# A nanobody against the UPF0250 protein CL799_03335

A helical histidine, able both to pack and to hydrogen bond, marks this site on the gammaproteobacterial UPF0250 protein CL799_03335. Nearby lie the target's C-terminal strand and N-terminal segment. All structures and binding outcomes here were computed, and none was measured.

Target: MNKESLLEYPTEFPIKALGRKHPDFREHVLKVIAIHAQFDNENDVREQISSNGNFISVTVTFMAENQEQVDSIYQSLHEHELVLMVF

Starting nanobody: DVQLVESGGGLVQAGGSLRLSCAASGFTGIIIQEYWGRQAPGKGREWVSGINLKKGVAAYASSVKGRFTISRDNAKNTLYLQMNNLKPEDTALYYCVKFPLYSGSGSNDPNNFRYWGQGTQVTVSS

The predicted pose of the binder on its target:
């Protein structure tokens, strides 16, 4: 059994949100994460559209300060109507 | 103690089927989603299929959609992956992931981020 926890904070941390293709998906994901973390919209964000164009993912890399911050981001993303999965 | 045990892997000919199971115990947090990932030799980890437990919806990577079906038996706390029409490129170590979150009052276990088991090997011969 493996556990990704036991991170030593602060640490760079990539968070990914997956949803169905939507023109505002990136903006919604970034707004949610920005409530809890600081990052550079141009350099810390990666966007992918699936090969058939039905799904989009957004990955934001930020400096995570503690587990409560990371969990708050995951909870907020997971609850968002446009987000199917978080990673 | 948290335990995740994958099973159901094996050697199968192309076109065949396998059903993977992931039995879980010992979790104390709220699980918001569960998914299967895989890792082929010399390649990075790839997400395969997942369930958003709050919304009750399943999603699939394009490489497996139509061939794989994710399901859950809530009474047994077991996640399944039915894999049909297997191809050699499906050969990988398959692992399940459970995604707990803290309660709304703060963290009781700051190290309880994501859990996955040792995996179960699926080998598809041509």
């Amino acid at each position: 059994m493996n556990k990704e926890s036991l991170l030593e904070y602060p640490t760079e941390f990539p968070i990914k949100a997956l949803g169905r293709k939507h023109p505002d998906f990136r903006e919604h994901v970034l707004k949610v994460i920005a409530i809890h973390a600081q990052f550079d919209n141009e350099n810390d964000v990666r966007e992918q559209i699936s090969s058939n164009g039905n799904f989009i993912s957004v990955t934001v890399t930020f400096m995570a300060e503690n587990q409560e911050q990371v969990d708050s981001i995951y909870q907020s993303l997971h609850e968002h109507e446009l987000v199917l999965m978080v990673f | 103690d948290v335990q995740l045990v994958e099973s159901g892997g094996g050697l199968v000919q192309a076109g065949g089927s396998l059903r993977l199971s992931c039995a879980a115990s010992g979790f104390t947090g709220i699980i918001i989603q569960e998914y299967w990932g895989r890792q082929a030799p010399g390649k990075g980890r790839e997400w395969v299929s997942g369930i958003n437990l709050k919304k009750g919806v399943a999603a699939y990577a394009s490489s497996v959609k139509g061939r794989f079906t994710i399901s859950r038996d809530n009474a047994k706390n077991t996640l399944y992956l039915q894999m049909n029409n297997l191809k050699p490129e499906d050969t990988a170590l398959y692992y399940c992931v459970k995604f707990p979150l803290y309660s709304g009052s703060g963290s009781n276990d700051p190290n309880n981020f994501r859990y996955w088991g040792q995996g179960t090997q699926v080998t598809v011969s041509s």

Numbering is sequential along each chain, not by an antibody scheme. Edits were always in the nanobody, and each mutant was compared with the template, the best design up to that point.

## 1. Phe99 and Arg114

In CDR3, Phe99 to Tyr changed a ring packed on target Tyr74 and Val86, and Arg114 to Glu removed a salt bridge partner of target Glu4. The mutant was a far poorer predicted binder, with no reliable pose. Repulsion between the glutamates was a plausible cause.

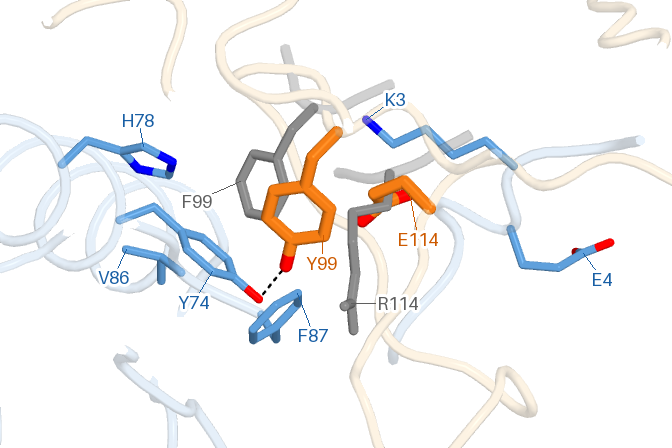
Arg114 to Glu and Phe99 to Tyr near target Glu4, Tyr74 and Val86, with old side chains gray, new ones orange and target residues blue. Here and below, any dashes link polar atoms that lie close in one sampled model; a bond that most other predictions lack is treated as absent in the text.

## 2. Gln33 and Glu34

CDR1 received Gln33 to Trp and Glu34 to Phe. Gln33 had hydrogen bonded to the target's Val86 backbone, while Glu34 grazed target Met85. Predicted binding was much worse, and placement uncertain. The rings may have crowded the strand and displaced that bond.

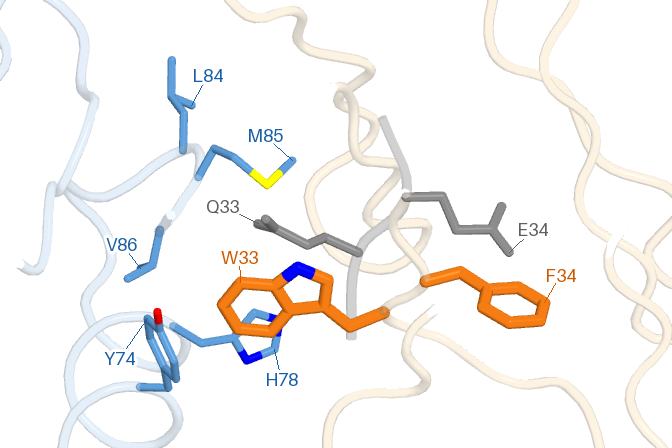
Gln33 to Trp and Glu34 to Phe beside target Met85 and Val86.

## 3. Asn111, Asn112 and Tyr115

Asn111 to Trp, Asn112 to Gln and Tyr115 to Phe altered CDR3. Asn111 had hydrogen bonded to target Ser5 and Leu6, Asn112 brushed target Lys3, and Tyr115 packed on target Met1 and Lys3. The edits were expected to reduce affinity. No dependable pose emerged, perhaps because tryptophan could not reproduce Asn111's bonding.

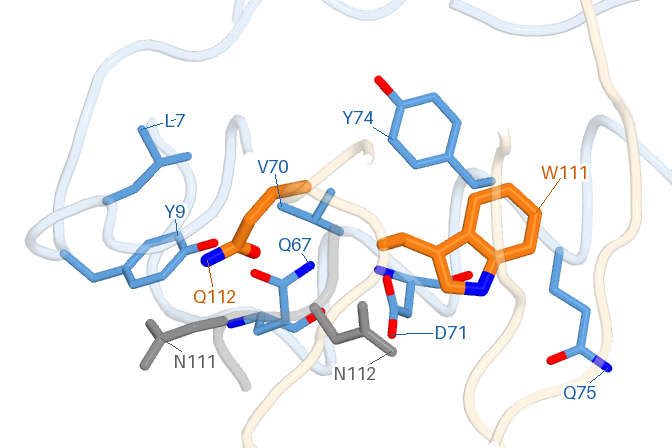
Asn111 to Trp and Asn112 to Gln on the template's pose, near target Leu7 and Gln67.

## 4. Asn52, Lys54, Pro110 and Phe113

Asn52 to Val and Lys54 to Pro replaced CDR2 residues bonded to target His78, Leu84 and Glu79. Pro110 to Phe lay near target Gln67, and Phe113 to Tyr against target Phe13 and Tyr74. The mutant was predicted to bind far worse and had no trustworthy pose. Losing CDR2's polar groups may have contributed.

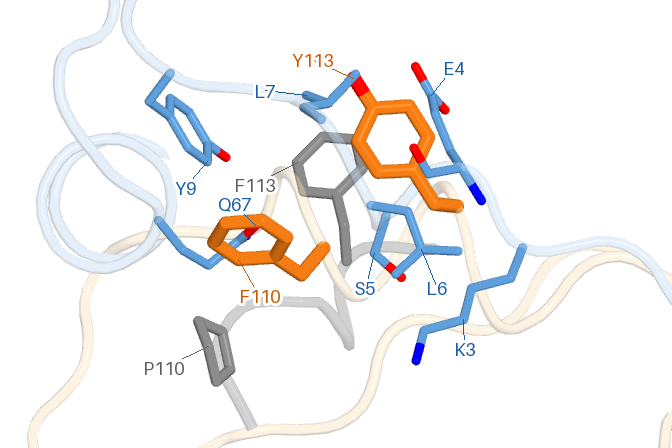
Phe113 to Tyr and Pro110 to Phe on the template's pose, near target Glu4 and Gln67.

## 5. Phe99, Ser107, Asn112 and Phe113

Phe99 to His and Phe113 to Val replaced rings packed on target Tyr74. Ser107 to Tyr and Asn112 to Ser changed residues with little or no contact. This better predicted binder became the template. His99 and Val113 both kept Tyr74, though they released target Val86 and Glu4 respectively. Smaller side chains may have fitted more easily, but the contacts did not explain the gain.

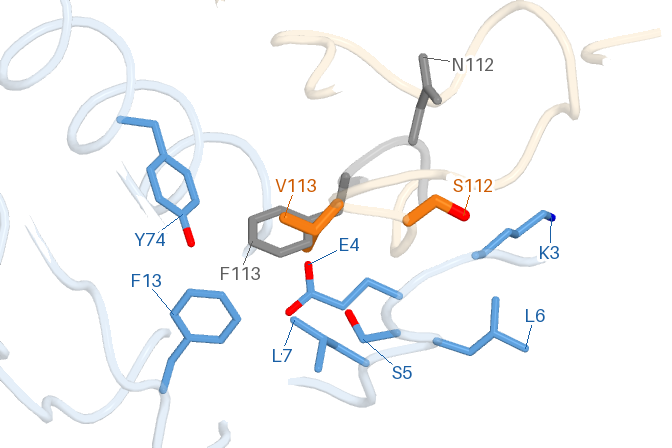
Phe113 to Val and Asn112 to Ser near target Glu4, Phe13 and Tyr74.

## 6. Tyr35, Gly50, Leu101 and Tyr107

Tyr35 to Arg replaced a CDR1 ring on target Met85 and Phe87. It came with Gly50 to Ala near target Met85, Leu101 to Met on target Gln75, and Tyr107 to Gln off the interface. Predicted affinity fell sharply, leaving the pose unresolved. Arginine's charge probably suited that hydrophobic patch poorly.

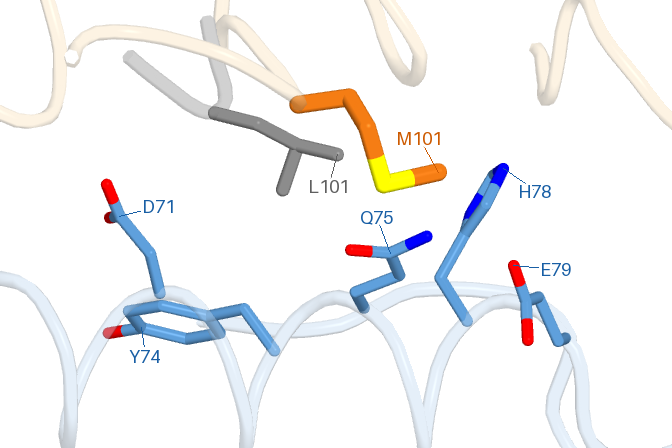
Leu101 to Met on the template's pose, near target Gln75 and His78.

## 7. Ile30 and Leu101

Ile30 to Pro changed a CDR1 residue without steady contact, and Leu101 to Asp one packed on target Gln75. Predicted binding was about the same, so the template stayed. Asp101 only skimmed Gln75, and Gln33 replaced Ile32 in hydrogen bonding to target His78. Leucine's packing seemed dispensable.

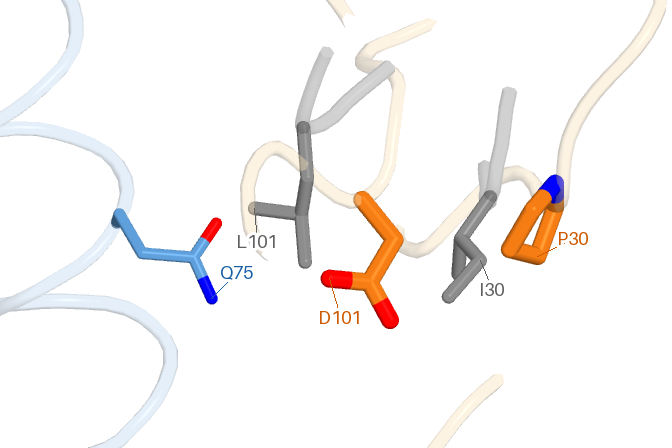
Leu101 to Asp and Ile30 to Pro with target Gln75, the template overlaid on the new pose.

## 8. Lys54, Lys55 and Leu101

Lys54 to Asp, against target His78 and Glu79, accompanied Lys55 to Gly and Leu101 to Ile, the last on target Gln75. Lys55 had bonded to the target backbone at His78, His80 and Val83. The mutant was a much poorer predicted binder, without a settled pose. Lys55's amine probably capped the carbonyls at the helix end, which glycine could not do.

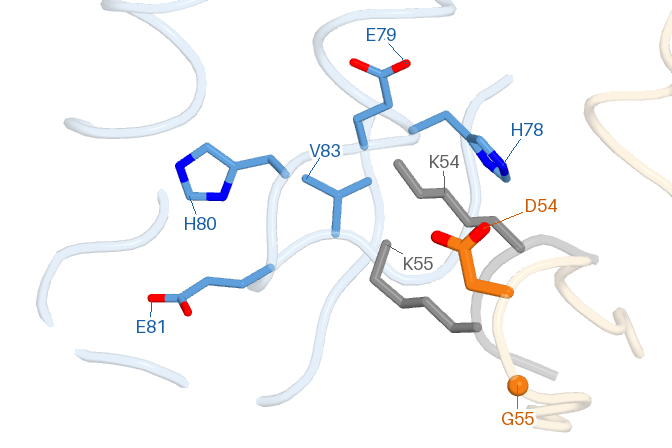
Lys55 to Gly and Lys54 to Asp on the template's pose, near target His78, Glu79 and His80.

## 9. Gly50, Lys54, Leu101 and Ser103

Gly50 to Asp and Ser103 to Gly changed residues grazing target Met85 and Gln67. Lys54 to Gln and Leu101 to Tyr changed those packed on target Glu79 and Gln75. The set was expected to reduce affinity greatly, and no convincing complex formed. Burying aspartate beside methionine was one possible cost.

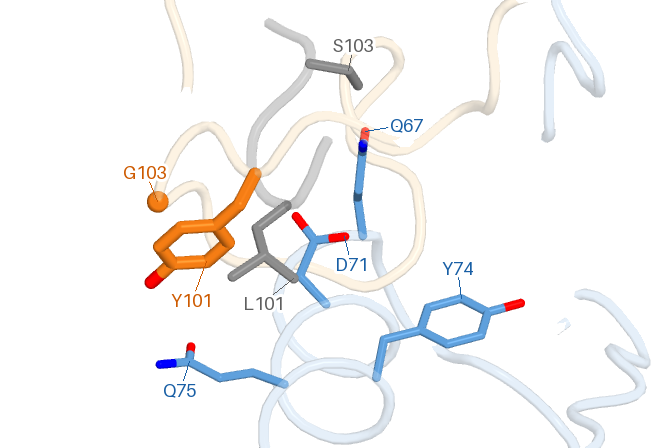
Leu101 to Tyr and Ser103 to Gly on the template's pose, near target Gln67 and Gln75.

## 10. Ile32, Gln33, Gly50 and Ser112

Ile32 to Val sat against target His78, Gln33 to Tyr and Gly50 to Tyr by target Met85, and Ser112 to Ala loosely near target Lys3. The mutant was predicted to bind much worse, with its placement in doubt. As in mutant 2, a ring may have disrupted Gln33's bond to the target strand.

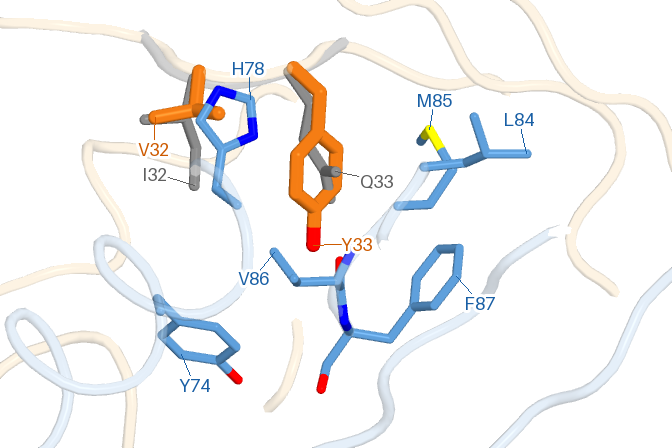
Gln33 to Tyr and Ile32 to Val on the template's pose, near target His78 and Val86.

## 11. Glu34, Gly50 and Ser103

Glu34 to Asn, Gly50 to Phe and Ser103 to Leu changed residues in faint contact with target Met85 or Gln67. The result was a poorer predicted binder. Phe50 packed on target Leu18, Leu84 and Met85, but Ile32 and Asn52 lost their hydrogen bonds to target His78. The ring may have levered them away.

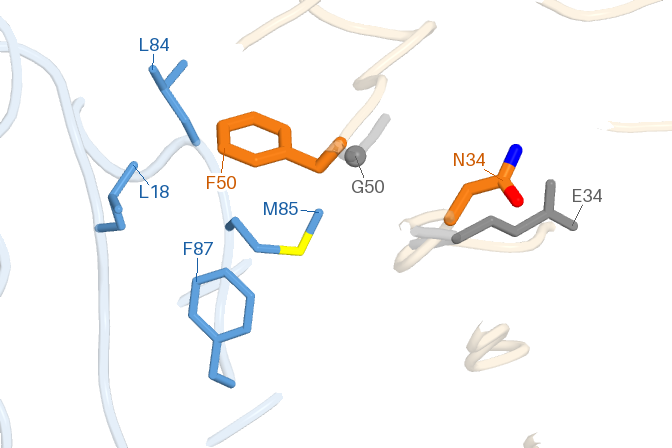
Gly50 to Phe and Glu34 to Asn near target Leu18, Leu84 and Met85.

## 12. Leu101, Tyr102, Ser103 and Pro110

CDR3 received Leu101 to Asp, Tyr102 to Leu, Ser103 to Arg and Pro110 to Asp. Leu101 had packed on target Gln75, Tyr102 and Ser103 grazed target Asp71 and Gln67, and Pro110's backbone bonded to Gln67. The mutant was predicted to bind better and became the template.

Asp101 and Leu102's backbone hydrogen bonded to target Gln75, and His99 to target His78. Arg103 formed a salt bridge with target Glu79, and Asp110 with target Lys3. Matching polar groups probably helped, though no edit could be credited alone.

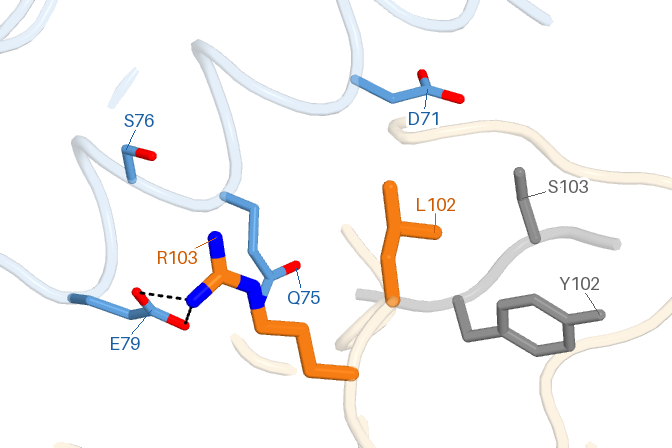
Ser103 to Arg and Tyr102 to Leu near target Gln75 and Glu79, the earlier template overlaid on the new pose.

## 13. Gln33 and Ile51

Gln33 to Val removed the amide bonded to the target's Val86 backbone, and Ile51 to Leu changed a residue skimming target Met85. Predicted affinity dropped steeply. Val33 kept only its packing on target His78, Lys55 lost its bond to that residue, and Leu51 remained peripheral. The missing amide was the likeliest cause.

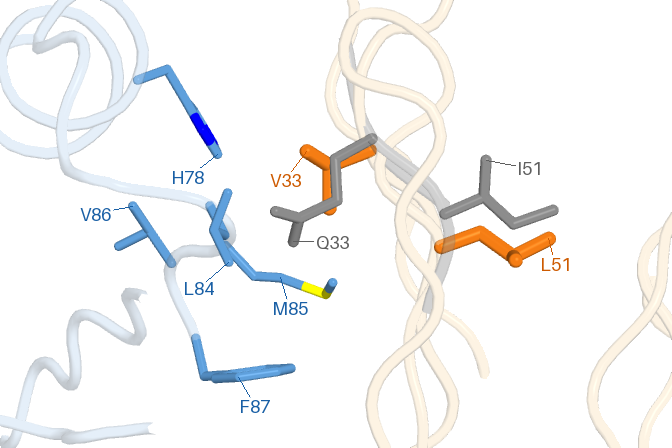
Gln33 to Val and Ile51 to Leu near target His78, Met85 and Val86.

## 14. Pro100, Arg103, Ser112 and Arg114

Arg103 to Tyr and Arg114 to Lys replaced the salt bridge partners of target Glu79 and Glu4. Pro100 to Ile lay near target Gln75, and Ser112 to Asn against target Lys3 and Glu4. This was a far poorer predicted binder, with no credible pose. Tyrosine lacked the charge, and lysine may have imitated arginine's bonding imperfectly.

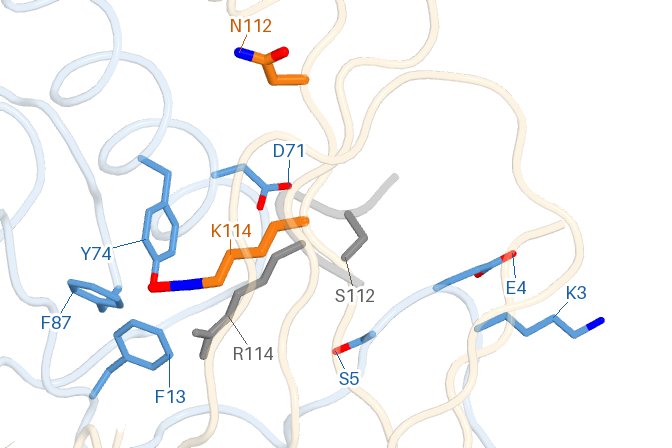
Arg114 to Lys and Ser112 to Asn near target Lys3, Glu4 and Tyr74.

## 15. Ile32, Gly50, Pro100 and Tyr115

Ile32 to Glu and Tyr115 to Asn replaced residues packed on target His78 and on target Met1 and Lys3, respectively. Gly50 to Pro and Pro100 to Ile changed ones brushing target Met85 and Gln75. Predicted affinity was essentially unchanged, and the template stood. Glu32 kept His78, Pro50 packed on target Met85 and Phe87, and His99 reached target Val86. Those gains may have offset Asn115's loss of contact.

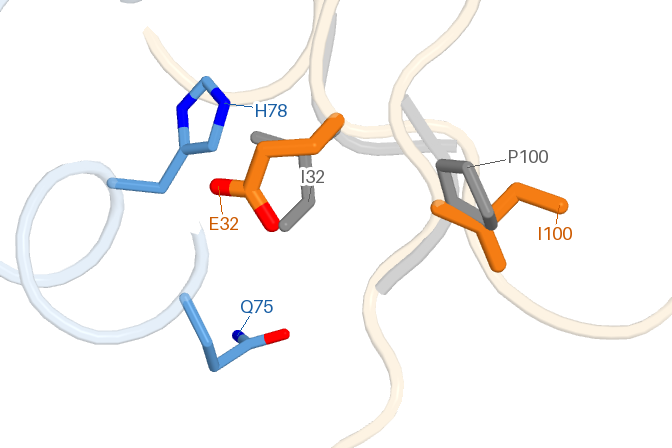
Ile32 to Glu and Pro100 to Ile near target Gln75 and His78.

## 16. Asn52, Lys55 and Leu102

Asn52 to Ile and Lys55 to Arg replaced side chains bonded to the target backbone at Leu84 and around His80. Leu102 to Tyr lay against target Asp71 and Gln75. The mutant was predicted to bind far worse, and its pose was unreliable. Isoleucine's side chain could not hydrogen bond, and arginine may have fitted lysine's niche badly.

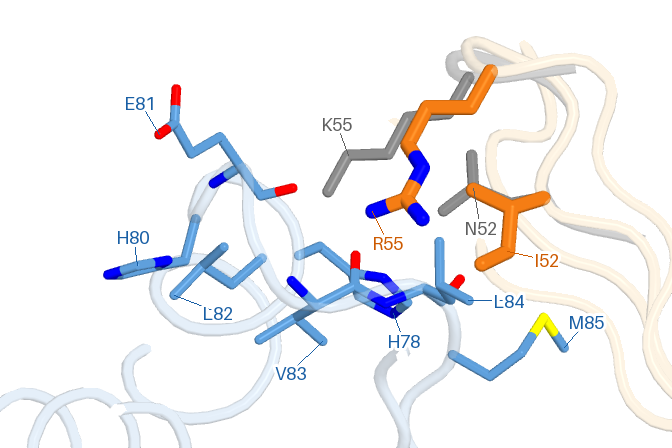
Lys55 to Arg and Asn52 to Ile on the template's pose, near target His80, Val83 and Leu84.

## 17. Ile30 and Pro100

Ile30 to Pro lay off the interface, and Pro100 to Val only grazed target Gln75. The pair was expected to enhance affinity and was carried forward. Neither gained contacts, but His99 packed on target Val86, as it had beside Ile100 in mutant 15. Replacing Pro100 may have let its neighbor settle.

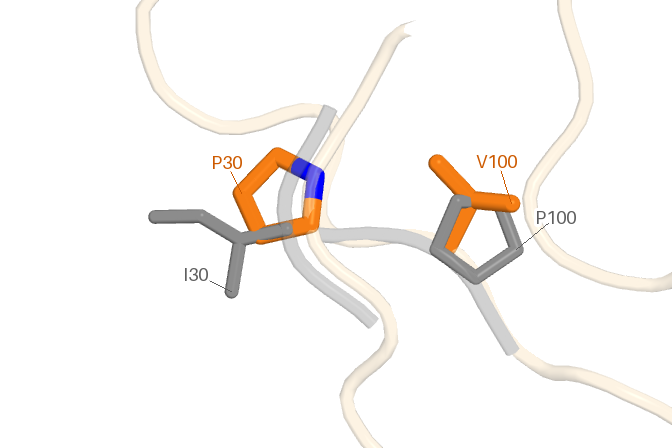
Pro100 to Val and Ile30 to Pro, with no target residue close enough to draw.

## 18. Ala58, Ser105 and Gly106

Ala58 to Thr in CDR2 joined Ser105 to Val and Gly106 to Glu in CDR3, all at positions without steady target contact. The mutant was a better predicted binder and became the template. The new residues also stayed clear, and Arg114 lost a hydrogen bond to target Tyr74, so the contacts left the gain unexplained.

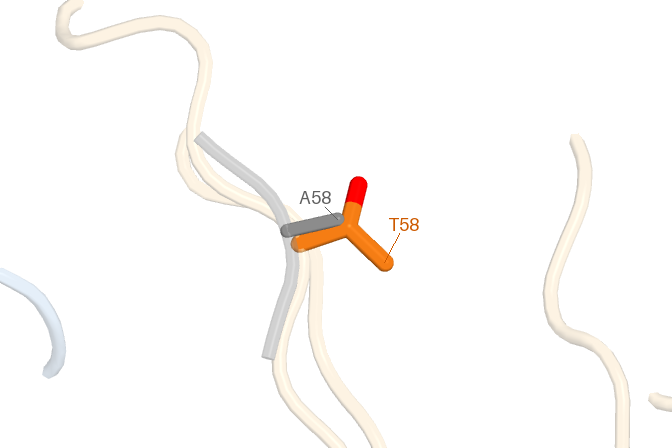
Ala58 to Thr, with no target residue close enough to draw.

## What the target wants

Mutant 18, carrying the edits of mutants 5, 12 and 17 as well, was the best overall. It was a far better predicted binder than the start, with a confidently modelled interface.

Final nanobody: DVQLVESGGGLVQAGGSLRLSCAASGFTGPIIQEYWGRQAPGKGREWVSGINLKKGVTAYASSVKGRFTISRDNAKNTLYLQMNNLKPEDTALYYCVKHVDLRGVEYNDDNSVRYWGQGTQVTVSS

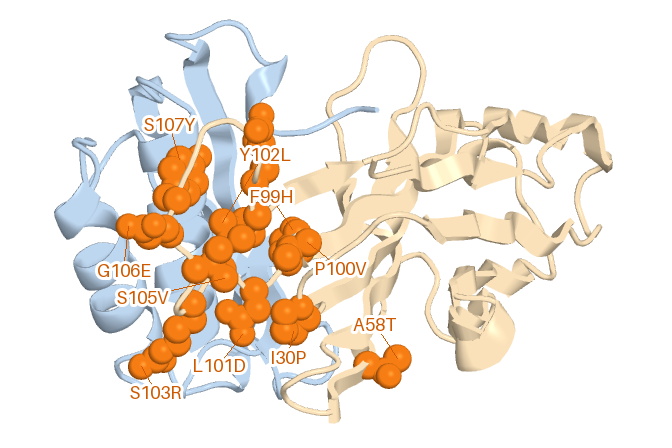
The final complex, target pale blue and nanobody pale orange, with side chains that differ from the start as orange spheres.

The predictions favored polar side chains that reach the target's backbone: Gln33 to Val86, Asn52 to Leu84, and Lys55 to His78, His80 and Val83. Tyr35 and framework Trp47 supplied aromatic cover for target Phe87, while framework Trp116 held the target's N-terminal segment.

Along the target's helix, the models favored His99 and compact Val113 against Tyr74, with His99 also bonding to His78 and Asp101 to Gln75. Positively charged Arg103 and Arg114 suited target Glu79 and Glu4.

The predictions argued against replacing the backbone-binding side chains or those arginines, and against rings or charge at nanobody position 50. Because every mutant combined edits, these preferences remained inferences.